Fitting an antibody to a charged, uneven face of DOPA 4,5-dioxygenase

How does an antibody hold a surface that mixes opposite charges with polar and greasy groups? Burying a charge or a hydrogen-bonding group means stripping water from it, a cost best repaid by a well-placed partner. Nonpolar groups mostly need a matching shape. This site on a bacterial DOPA 4,5-dioxygenase posed both problems, with arginines, acidic side chains, histidines and hydrophobic patches spread across its helices, strands and loops.

The target sequence, possibly one domain of the protein: MEKDIIKITGFHAHVYFDPMSREAATRIREGLDTKFDVRLGRWHDQPVGPHPKAMYQVAFLPNQFDKVVPWLMLNREGLVILVHPETGNDVADHTDNSLWLGEKLELNIDFLRR

The starting antibody Fv: VH: EVQLQQSGPELVKPGASVKMSCKASGYTFTKYSMHWVKQKPGQGLEWIGYIKPKTGLAKYNEKFKGKATLTSDKSSSTAYMELSSLTSEDSAVYYCARLDEEDYWGQGTLVTVSA VL: DIVMTQSPATLSVTPGDRVSLSCRASQSVIYLLHWYRQKSHESPRLLIKYVSSLESGIPSRFSGSGSGSDFTLSINSVEPEDVGVYYCQNVAGVVDTFGSGTKLEIK

The two are predicted to dock like this:
Amino acid sequence: MEKDIIKITGFHAHVYFDPMSREAATRIREGLDTKFDVRLGRWHDQPVGPHPKAMYQVAFLPNQFDKVVPWLMLNREGLVILVHPETGNDVADHTDNSLWLGEKLELNIDFLRR
Amino acid sequence: EVQLQQSGPELVKPGASVKMSCKASGYTFTKYSMHWVKQKPGQGLEWIGYIKPKTGLAKYNEKFKGKATLTSDKSSSTAYMELSSLTSEDSAVYYCARLDEEDYWGQGTLVTVSA
Amino acid sequence: DIVMTQSPATLSVTPGDRVSLSCRASQSVIYLLHWYRQKSHESPRLLIKYVSSLESGIPSRFSGSGSGSDFTLSINSVEPEDVGVYYCQNVAGVVDTFGSGTKLEIK
Repeated sequence: MEKDIIKITGFHAHVYFDPMSREAATRIREGLDTKFDVRLGRWHDQPVGPHPKAMYQVAFLPNQFDKVVPWLMLNREGLVILVHPETGNDVADHTDNSLWLGEKLELNIDFLRR
Repeated sequence: EVQLQQSGPELVKPGASVKMSCKASGYTFTKYSMHWVKQKPGQGLEWIGYIKPKTGLAKYNEKFKGKATLTSDKSSSTAYMELSSLTSEDSAVYYCARLDEEDYWGQGTLVTVSA
Repeated sequence: DIVMTQSPATLSVTPGDRVSLSCRASQSVIYLLHWYRQKSHESPRLLIKYVSSLESGIPSRFSGSGSGSDFTLSINSVEPEDVGVYYCQNVAGVVDTFGSGTKLEIK
């Protein structure tokens, strides 16, 4: 059965980095912050939650999707980025509903199960 | 060395407005959002919103839309919050904070609304 | 929009006790939840990020668990310096909310 996109209440992007690419992650973060209506999360220089690498979160509403995601496609400087919706199904949002720019990383999905 | 220095206490009358400041030092002011948090005496924390100093974009908790206005001045590295149409419910300590890889909080500004 | 409810409102304990503080969200915040402690006359201090990740300098007696809408902060052996008010914080969306707070006291 077709699922209605109205269920999407927002999106998260996660920008992954290593110590050598932290400067690129900084440029991406400044670009996002300056150009779009996004909420930047904290820097995490170590893995947190389900994430296997250092990253920061970017939260945005659906009306920003067609601005933020294309900009990331062109300006990610080779960094891996996870984009996922918020639908209320946390596991699916990080698996079947997710979009990866670059390689797909293995998330700790068990962190999301309850 | 990062410091957030807030303006002093304010005693104001109901119906008036007040504008308080948060001066940042020790970092590049335009690189980080500035958050504002309310705490009524003996009560919990309420997130008011944030401002992005580089662009002037602000986002608000719905409860504070129309009550709080966030602005900033890049040249003085200072964030501002104005509270309008003050009532006794606005009597509180108001904190500014930079909440990122490390947290820094201002010392708080006490606002007392009294007739 | 998302209401964060903490219980109990006040918890009085003896040093060495194991305690658990509850935080419930009115809708799922996934794992996007932080914990703070505020000591008297001080600004809040971040203790735990993303449910279970301890901040640098936070003692290992602190731990966090949960997911979705139900979360717990635990202290496995309370010390006198742990007194204060503990807040959970929702960071799942573009707007944050704090919980109602749990005051931890020593008997």

Residues are numbered sequentially along each chain, not by an antibody numbering scheme. All structures and outcomes here were computed, and none was measured in an experiment.

In the starting model, heavy-chain CDR-H2 lay along the target's D33 to R39 stretch, with its K52 and K59 forming salt bridges to target D33 and D37. Acidic residues in CDR-H3 and CDR-L3 faced target arginines, including R39 and R42. Light-chain CDR-L1 reached target P50, H51, Q57 and D90. Each variant made one substitution in the best design so far and was compared with that design.

1. What heavy-chain L99->Y produced was essentially unaltered predicted binding. This CDR-H3 leucine only grazed target R42, and tyrosine grazed both R39 and R42. An aromatic ring can stack against an arginine, but no firm contact of that kind appeared. The starting design stayed in place.

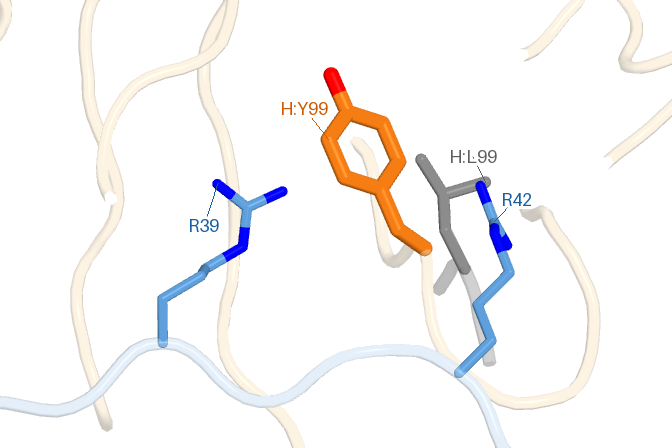
Heavy-chain L99->Y near target R39 and R42, with the old side chain in gray, the new one in orange and target residues in blue. Throughout, dashed lines are the polar contacts of just the one model drawn; the text follows the consensus of the predictions, so the two can differ.

2. For light-chain H34->Q, the computed verdict was neutral for binding. The CDR-L1 histidine had hydrogen-bonded to target R42 and rested against it. Glutamine, whose amide can also accept a hydrogen bond, kept the bond without the packing, suggesting that the ring added little. Histidine was retained.

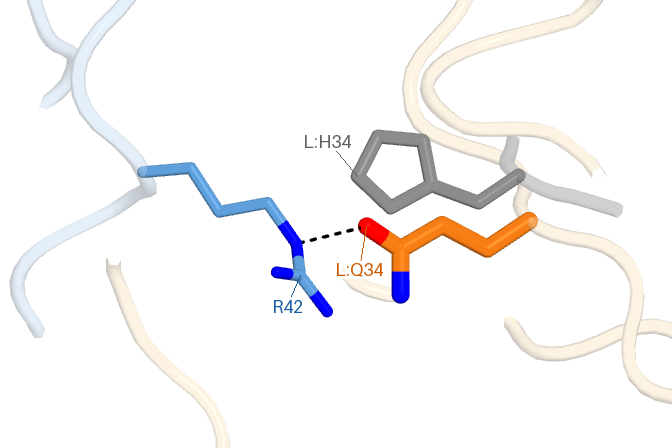
Light-chain H34->Q beside target R42.

3. Once light-chain L32->N was made, the predicted interaction with the target was strengthened. Leucine in CDR-L1 had leaned against target Q57, whereas asparagine hydrogen-bonded to it. The two side chains are roughly similar in shape, so the gain plausibly came from giving the glutamine's amide a polar partner. Light-chain H34 stopped packing against target R42, and light-chain Y50 against target V48, but the variant still became the best design so far.

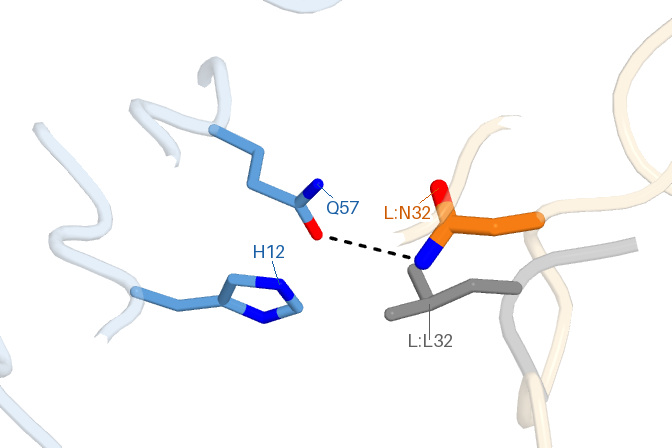
Light-chain L32->N with target H12 and Q57.

4. Next came heavy-chain E101->S, and predicted binding worsened. In the best design so far, this CDR-H3 glutamate only brushed target R42 and W43, and serine brushed W43 alone. Removing a negative charge near an arginine may have mattered. Heavy-chain Y50 also lost its hydrogen bond to the backbone of target V38, although the light chain gained some packing. Glutamate stayed.

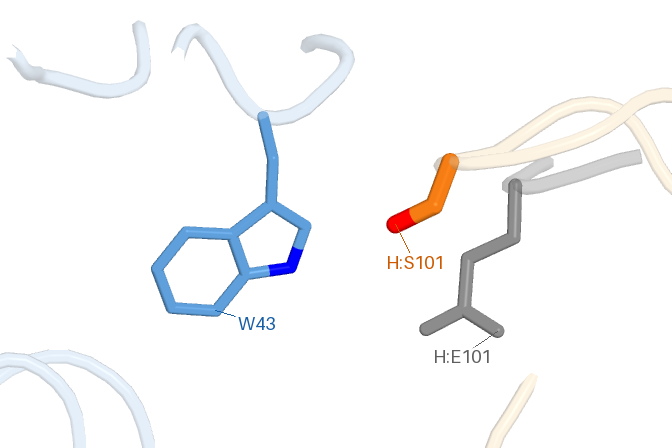
Heavy-chain E101->S near target W43.

5. Set against the best design so far, heavy-chain L57->V came out worse in the predictions. The CDR-H2 leucine had rested on target D37, while valine, one carbon shorter, made no steady contact and probably lacked the reach. Nearby, heavy-chain K52 lost its hydrogen bond to the backbone of target F36. New salt bridges elsewhere did not compensate, and leucine was kept.

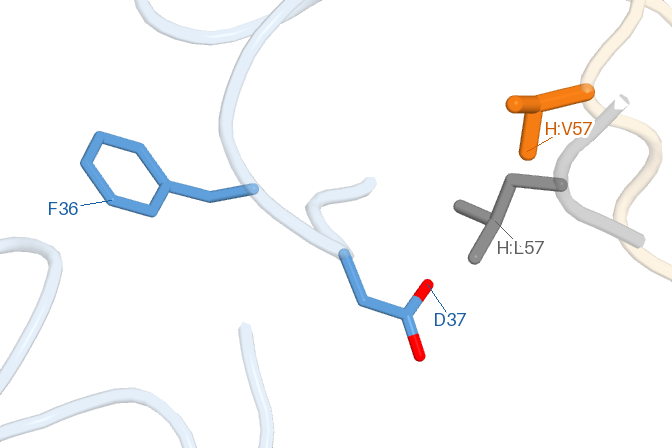
Heavy-chain L57->V with target F36 and D37.

6. Light-chain D96->W produced weaker predicted binding. The CDR-L3 aspartate had formed a salt bridge with target R39, and tryptophan traded it for contact with target L40. Heavy-chain Y50, K52 and L57 also lost contacts along the target's D33 to V38 stretch. The bulky ring seems to have both removed a charge pair and disturbed the neighboring heavy-chain fit, so it was dropped.

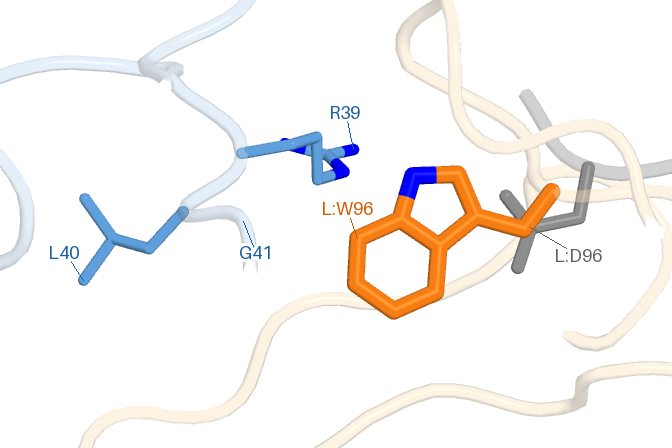
Light-chain D96->W with target R39, L40 and G41.

7. The verdict on light-chain H34->N was little change in predicted binding. Asparagine lost the histidine's hydrogen bond and only skimmed target R42, while heavy-chain E101 gained a hydrogen bond to target W43. With both glutamine and asparagine tolerated, the bond from light-chain position 34 looked dispensable, or at least replaceable. Histidine again remained.

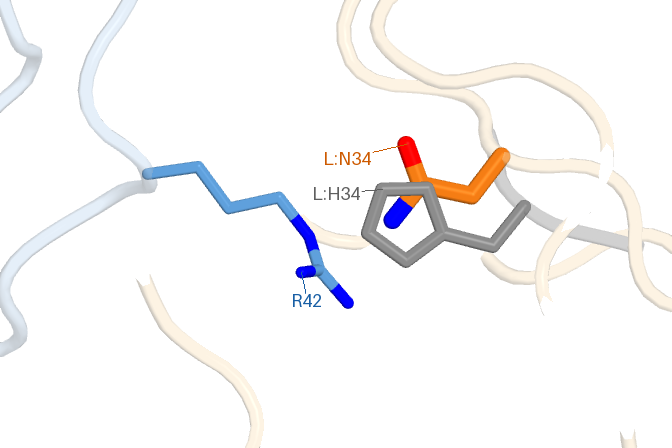
Light-chain H34->N beside target R42.

8. With light-chain I30->W in place, the modelled interaction was undermined. Isoleucine in CDR-L1 had nestled against target D90, F111 and L112. Tryptophan kept D90 and L112 but exchanged F111 for H94. Light-chain Y31 lost contact with target V48, and light-chain Y50 with target R42, despite gains elsewhere. The larger ring may have shifted how the light chain sat, and isoleucine was kept.

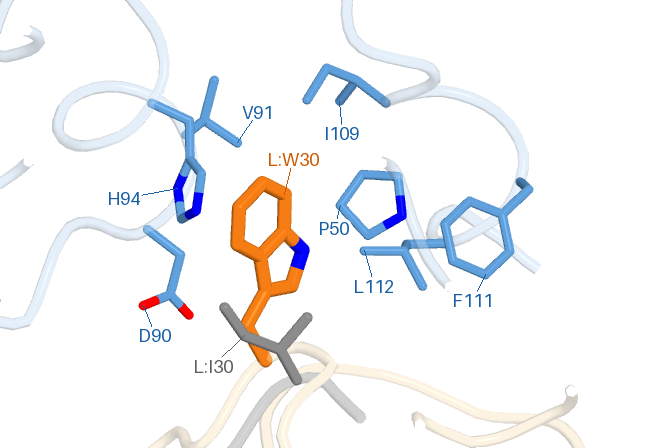
Light-chain I30->W among target residues including D90, H94, F111 and L112.

9. Light-chain V51->A followed, and predicted binding improved. Neither valine nor alanine at this CDR-L2 position touched the target steadily, so the contacts did not explain the result. A smaller side chain might have let the surrounding loops settle differently, but that is conjecture. Alanine joined light-chain N32 in the best design so far.

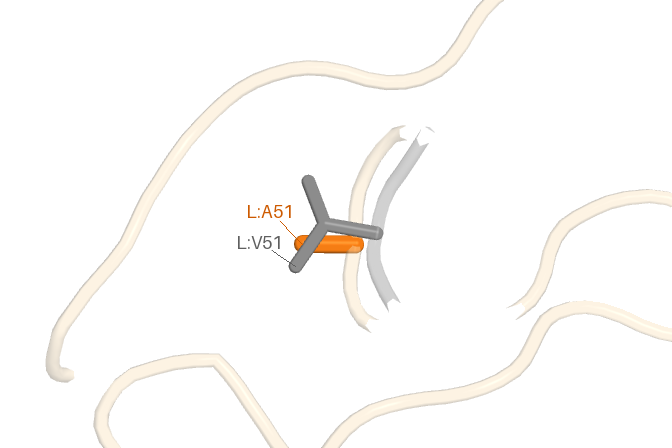
Light-chain V51->A, with no target residue close enough to be drawn.

10. Compared with that design, heavy-chain K31->R was predicted to bind less well. The substitution preserved a positive charge in CDR-H1, and neither side chain made a lasting contact with the target. The contacts offered no explanation, and lysine stayed.

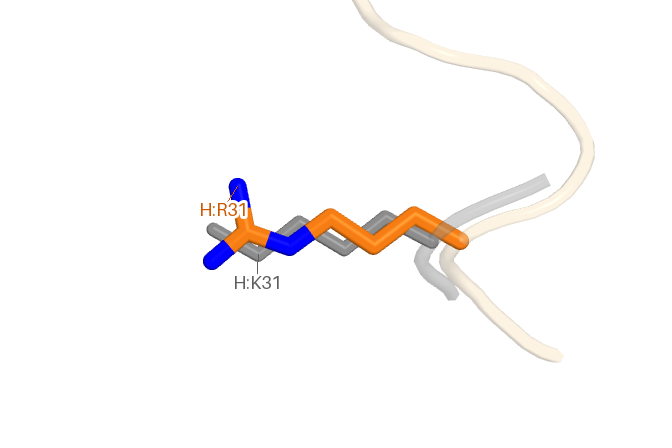
Heavy-chain K31->R, with no target residue near enough to show.

11. What heavy-chain Y50->T gave was weaker predicted binding. The CDR-H2 tyrosine had lain against target R39 and hydrogen-bonded to the backbone of target V38. Threonine made neither contact: it also carries a hydroxyl, but presumably could not span the distance that the ring did. Light-chain A92 lost its backbone hydrogen bond to target Q57 as well, and added contacts around target R42 did not make up the difference. Tyrosine was retained.

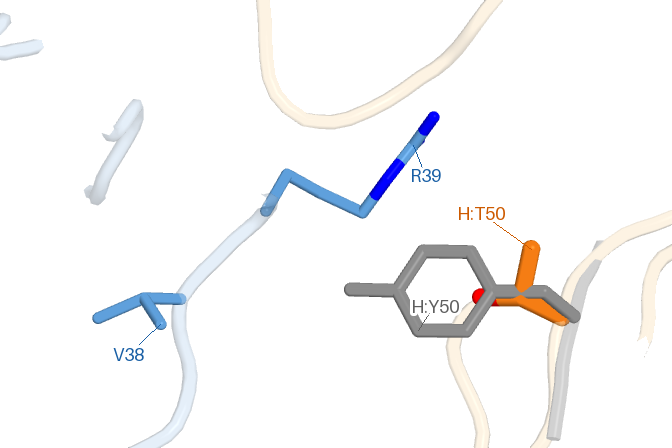
Heavy-chain Y50->T with target V38 and R39.

12. For light-chain G93->I, the computed verdict was strongly destabilizing for binding. Glycine and isoleucine alike made only glancing contact with target R39 and A59, but the damage appeared elsewhere. Heavy-chain Y50 and L57 came away from target R39 and D37, and light-chain I30 from target F111. Glycine takes up little room and permits backbone angles that a branched residue resists, so isoleucine may have distorted CDR-L3 or wedged the partners apart. Glycine stayed.

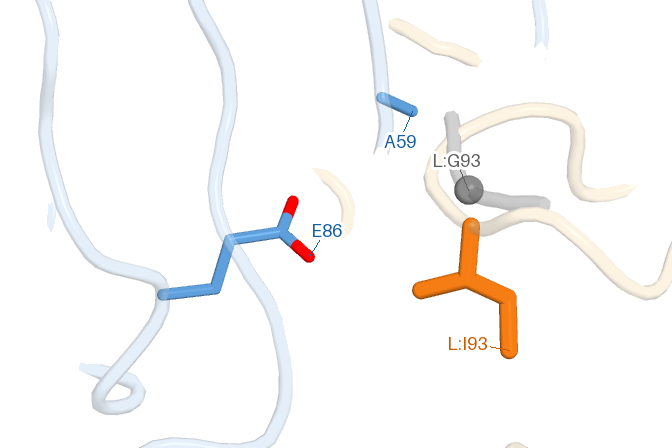
Light-chain G93->I near target A59 and E86.

13. Once light-chain A92->H was made, the predicted interaction grew stronger. The CDR-L3 alanine had used its backbone to hydrogen-bond with target H12 and Q57. Histidine preserved those bonds, settled against target H12 and E86, and added a hydrogen bond to E86. Its ring can supply both a flat surface and a donor for a carboxylate, which probably suited this polar spot on the target's strands. It was carried forward with light-chain N32 and A51.

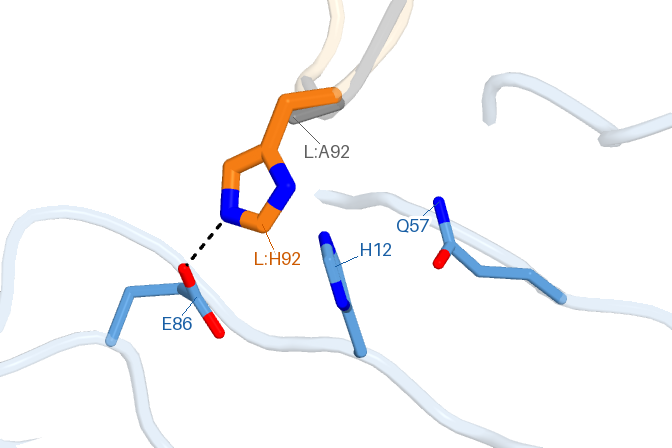
Light-chain A92->H with target H12, Q57 and E86.

14. Then came light-chain Y50->V, and predicted binding declined. The CDR-L2 tyrosine had pressed against target R42 and H44 and hydrogen-bonded to the R42 backbone. Valine touched target H44 and V48 but lost R42, and light-chain I30 slipped off target F111 and L112. CDR-H3 gained contacts, yet a short hydrocarbon apparently could not replace a ring tipped with a hydroxyl. Tyrosine remained.

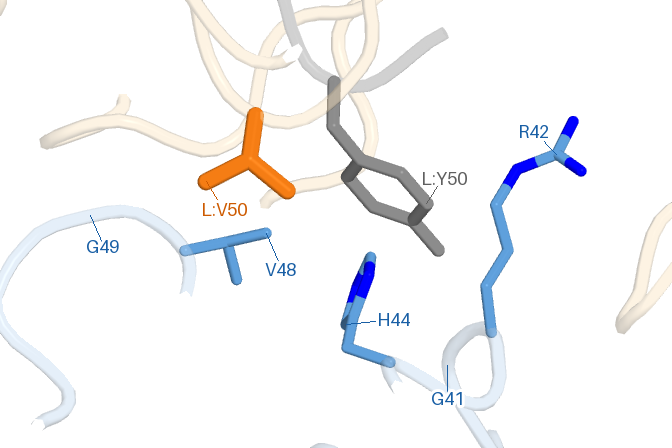
Light-chain Y50->V with target residues including R42, H44 and V48.

15. Relative to the best design so far, light-chain H92->K was worse in the predictions. Lysine might seem a natural partner for target E86, but it lay against that residue without forming a salt bridge. It lost histidine's hydrogen bond to E86, the packing against target H12 and the backbone bond to target Q57. The ring's shape and donor placement seemed to count for more than positive charge, and histidine was kept.

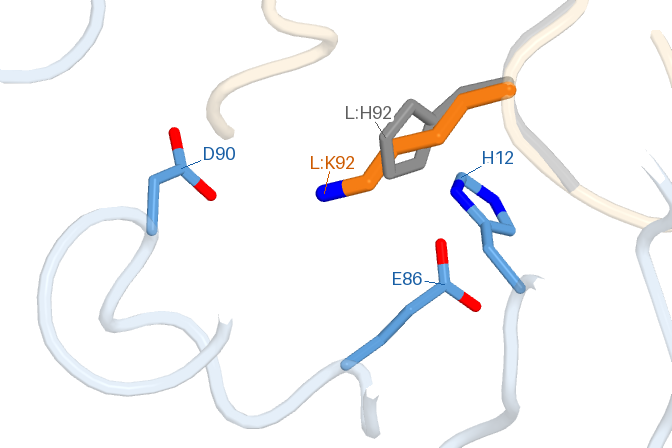
Light-chain H92->K with target H12, E86 and D90.

16. Heavy-chain L99->D produced weaker predicted binding. Where leucine had merely grazed target R42, aspartate formed a salt bridge with target R39. However, heavy-chain D100 and D103 lost their bridges to target R29 and R42, light-chain V94 lost contact with R39, and light-chain K49 ended up near the like charge of R42. Since uncharged tyrosine had been tolerated here, the extra acid may have upset the existing charge pairs. Leucine stayed.

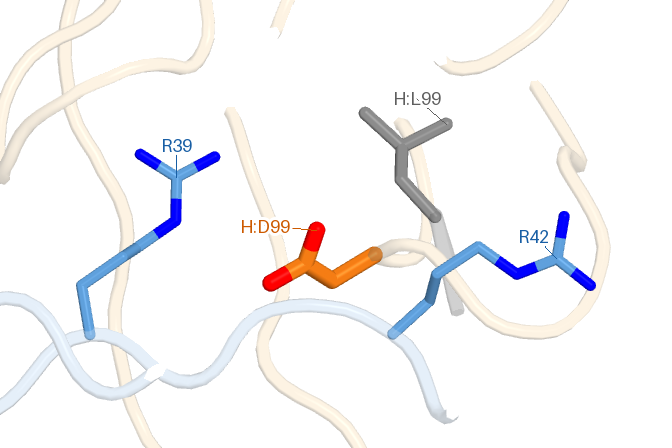
Heavy-chain L99->D with target R39 and R42.

17. Light-chain D96->W was tried again, now alongside light-chain A51 and H92, and the verdict was far weaker predicted binding. Aspartate had still been paired with target R39. With tryptophan, no reliable bound arrangement emerged, so its contacts could not be read. The result agreed with the earlier suggestion that this position suited a small acid, and aspartate was retained.

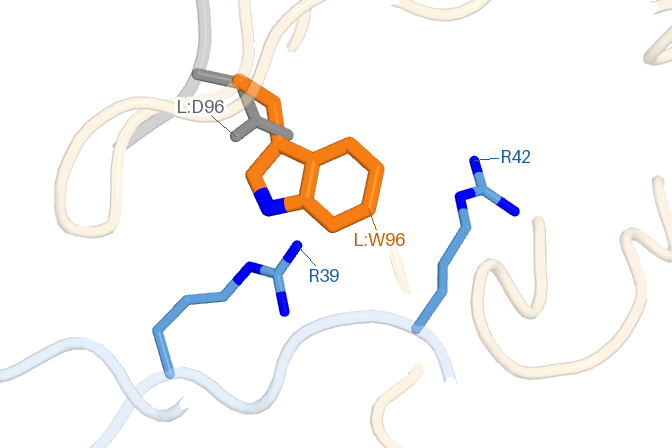
Light-chain D96->W with target R39 and R42.

18. Once light-chain N32->V was made, the modelled interaction was severely undermined. Valine could not replace asparagine's hydrogen bond to target Q57 and hardly reached that residue. Light-chain H92 lost its backbone bond to target H12, and light-chain I30 lost contact with target F111 and L112, though CDR-H3 gained contacts. Asparagine had now outperformed both leucine and valine, supporting the idea that Q57 preferred a polar partner. It stayed.

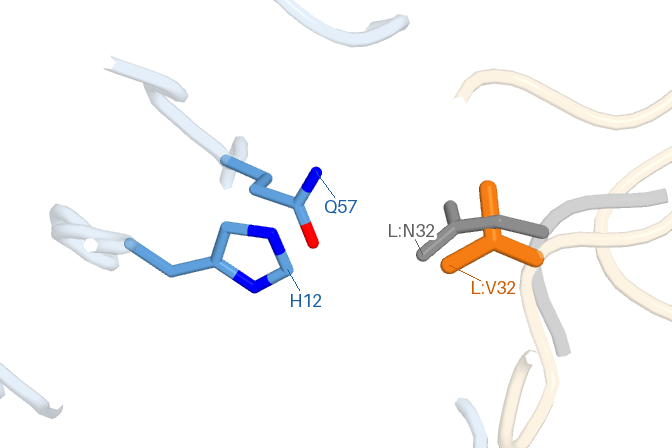
Light-chain N32->V with target H12 and Q57.

The best design overall was the thirteenth variant, carrying light-chain L32->N, V51->A and A92->H with an unchanged heavy chain. It was predicted to bind far better than the start, and its interface was modelled with confidence.

Its sequence: VH: EVQLQQSGPELVKPGASVKMSCKASGYTFTKYSMHWVKQKPGQGLEWIGYIKPKTGLAKYNEKFKGKATLTSDKSSSTAYMELSSLTSEDSAVYYCARLDEEDYWGQGTLVTVSA VL: DIVMTQSPATLSVTPGDRVSLSCRASQSVIYNLHWYRQKSHESPRLLIKYASSLESGIPSRFSGSGSGSDFTLSINSVEPEDVGVYYCQNVHGVVDTFGSGTKLEIK

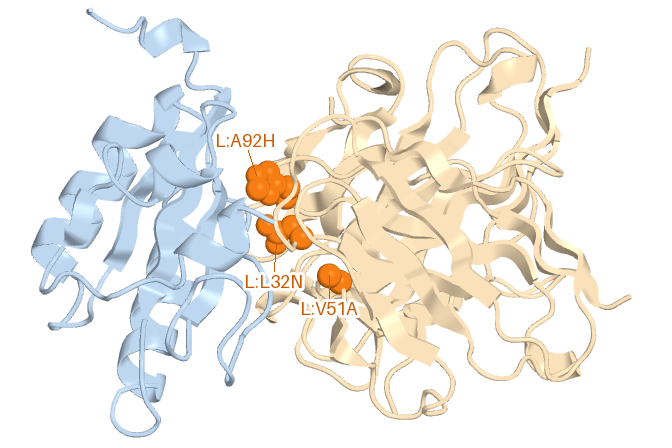
The final complex, with the target in pale blue, the antibody in pale orange and side chains that differ from the start as orange spheres.

For this target, the predictions favored well-placed polar groups against the strands: asparagine at light-chain 32 for target Q57, and histidine at light-chain 92 for target H12 and E86. They favored keeping light-chain D96 paired with target R39, heavy-chain Y50 against that same arginine, and light-chain Y50 against target R42 and H44. Light-chain I30 suited the target's F111 and L112 patch, and heavy-chain L57 had the reach for target D37. Heavy-chain K52, K59, D100 and D103 supplied salt bridges in the final model and light-chain Y31 and V94 supplied packing, but none was varied.

Away from the firm contacts, the predictions preferred light-chain G93 and A51 and heavy-chain K31 and E101, for less certain reasons, while light-chain 34 accepted either amide. They disfavored added bulk at light-chain 30, 93 and 96, small replacements for the two Y50 rings, a hydrocarbon facing target Q57, and extra charges at heavy-chain 99 or light-chain 92, even with an opposite charge close by.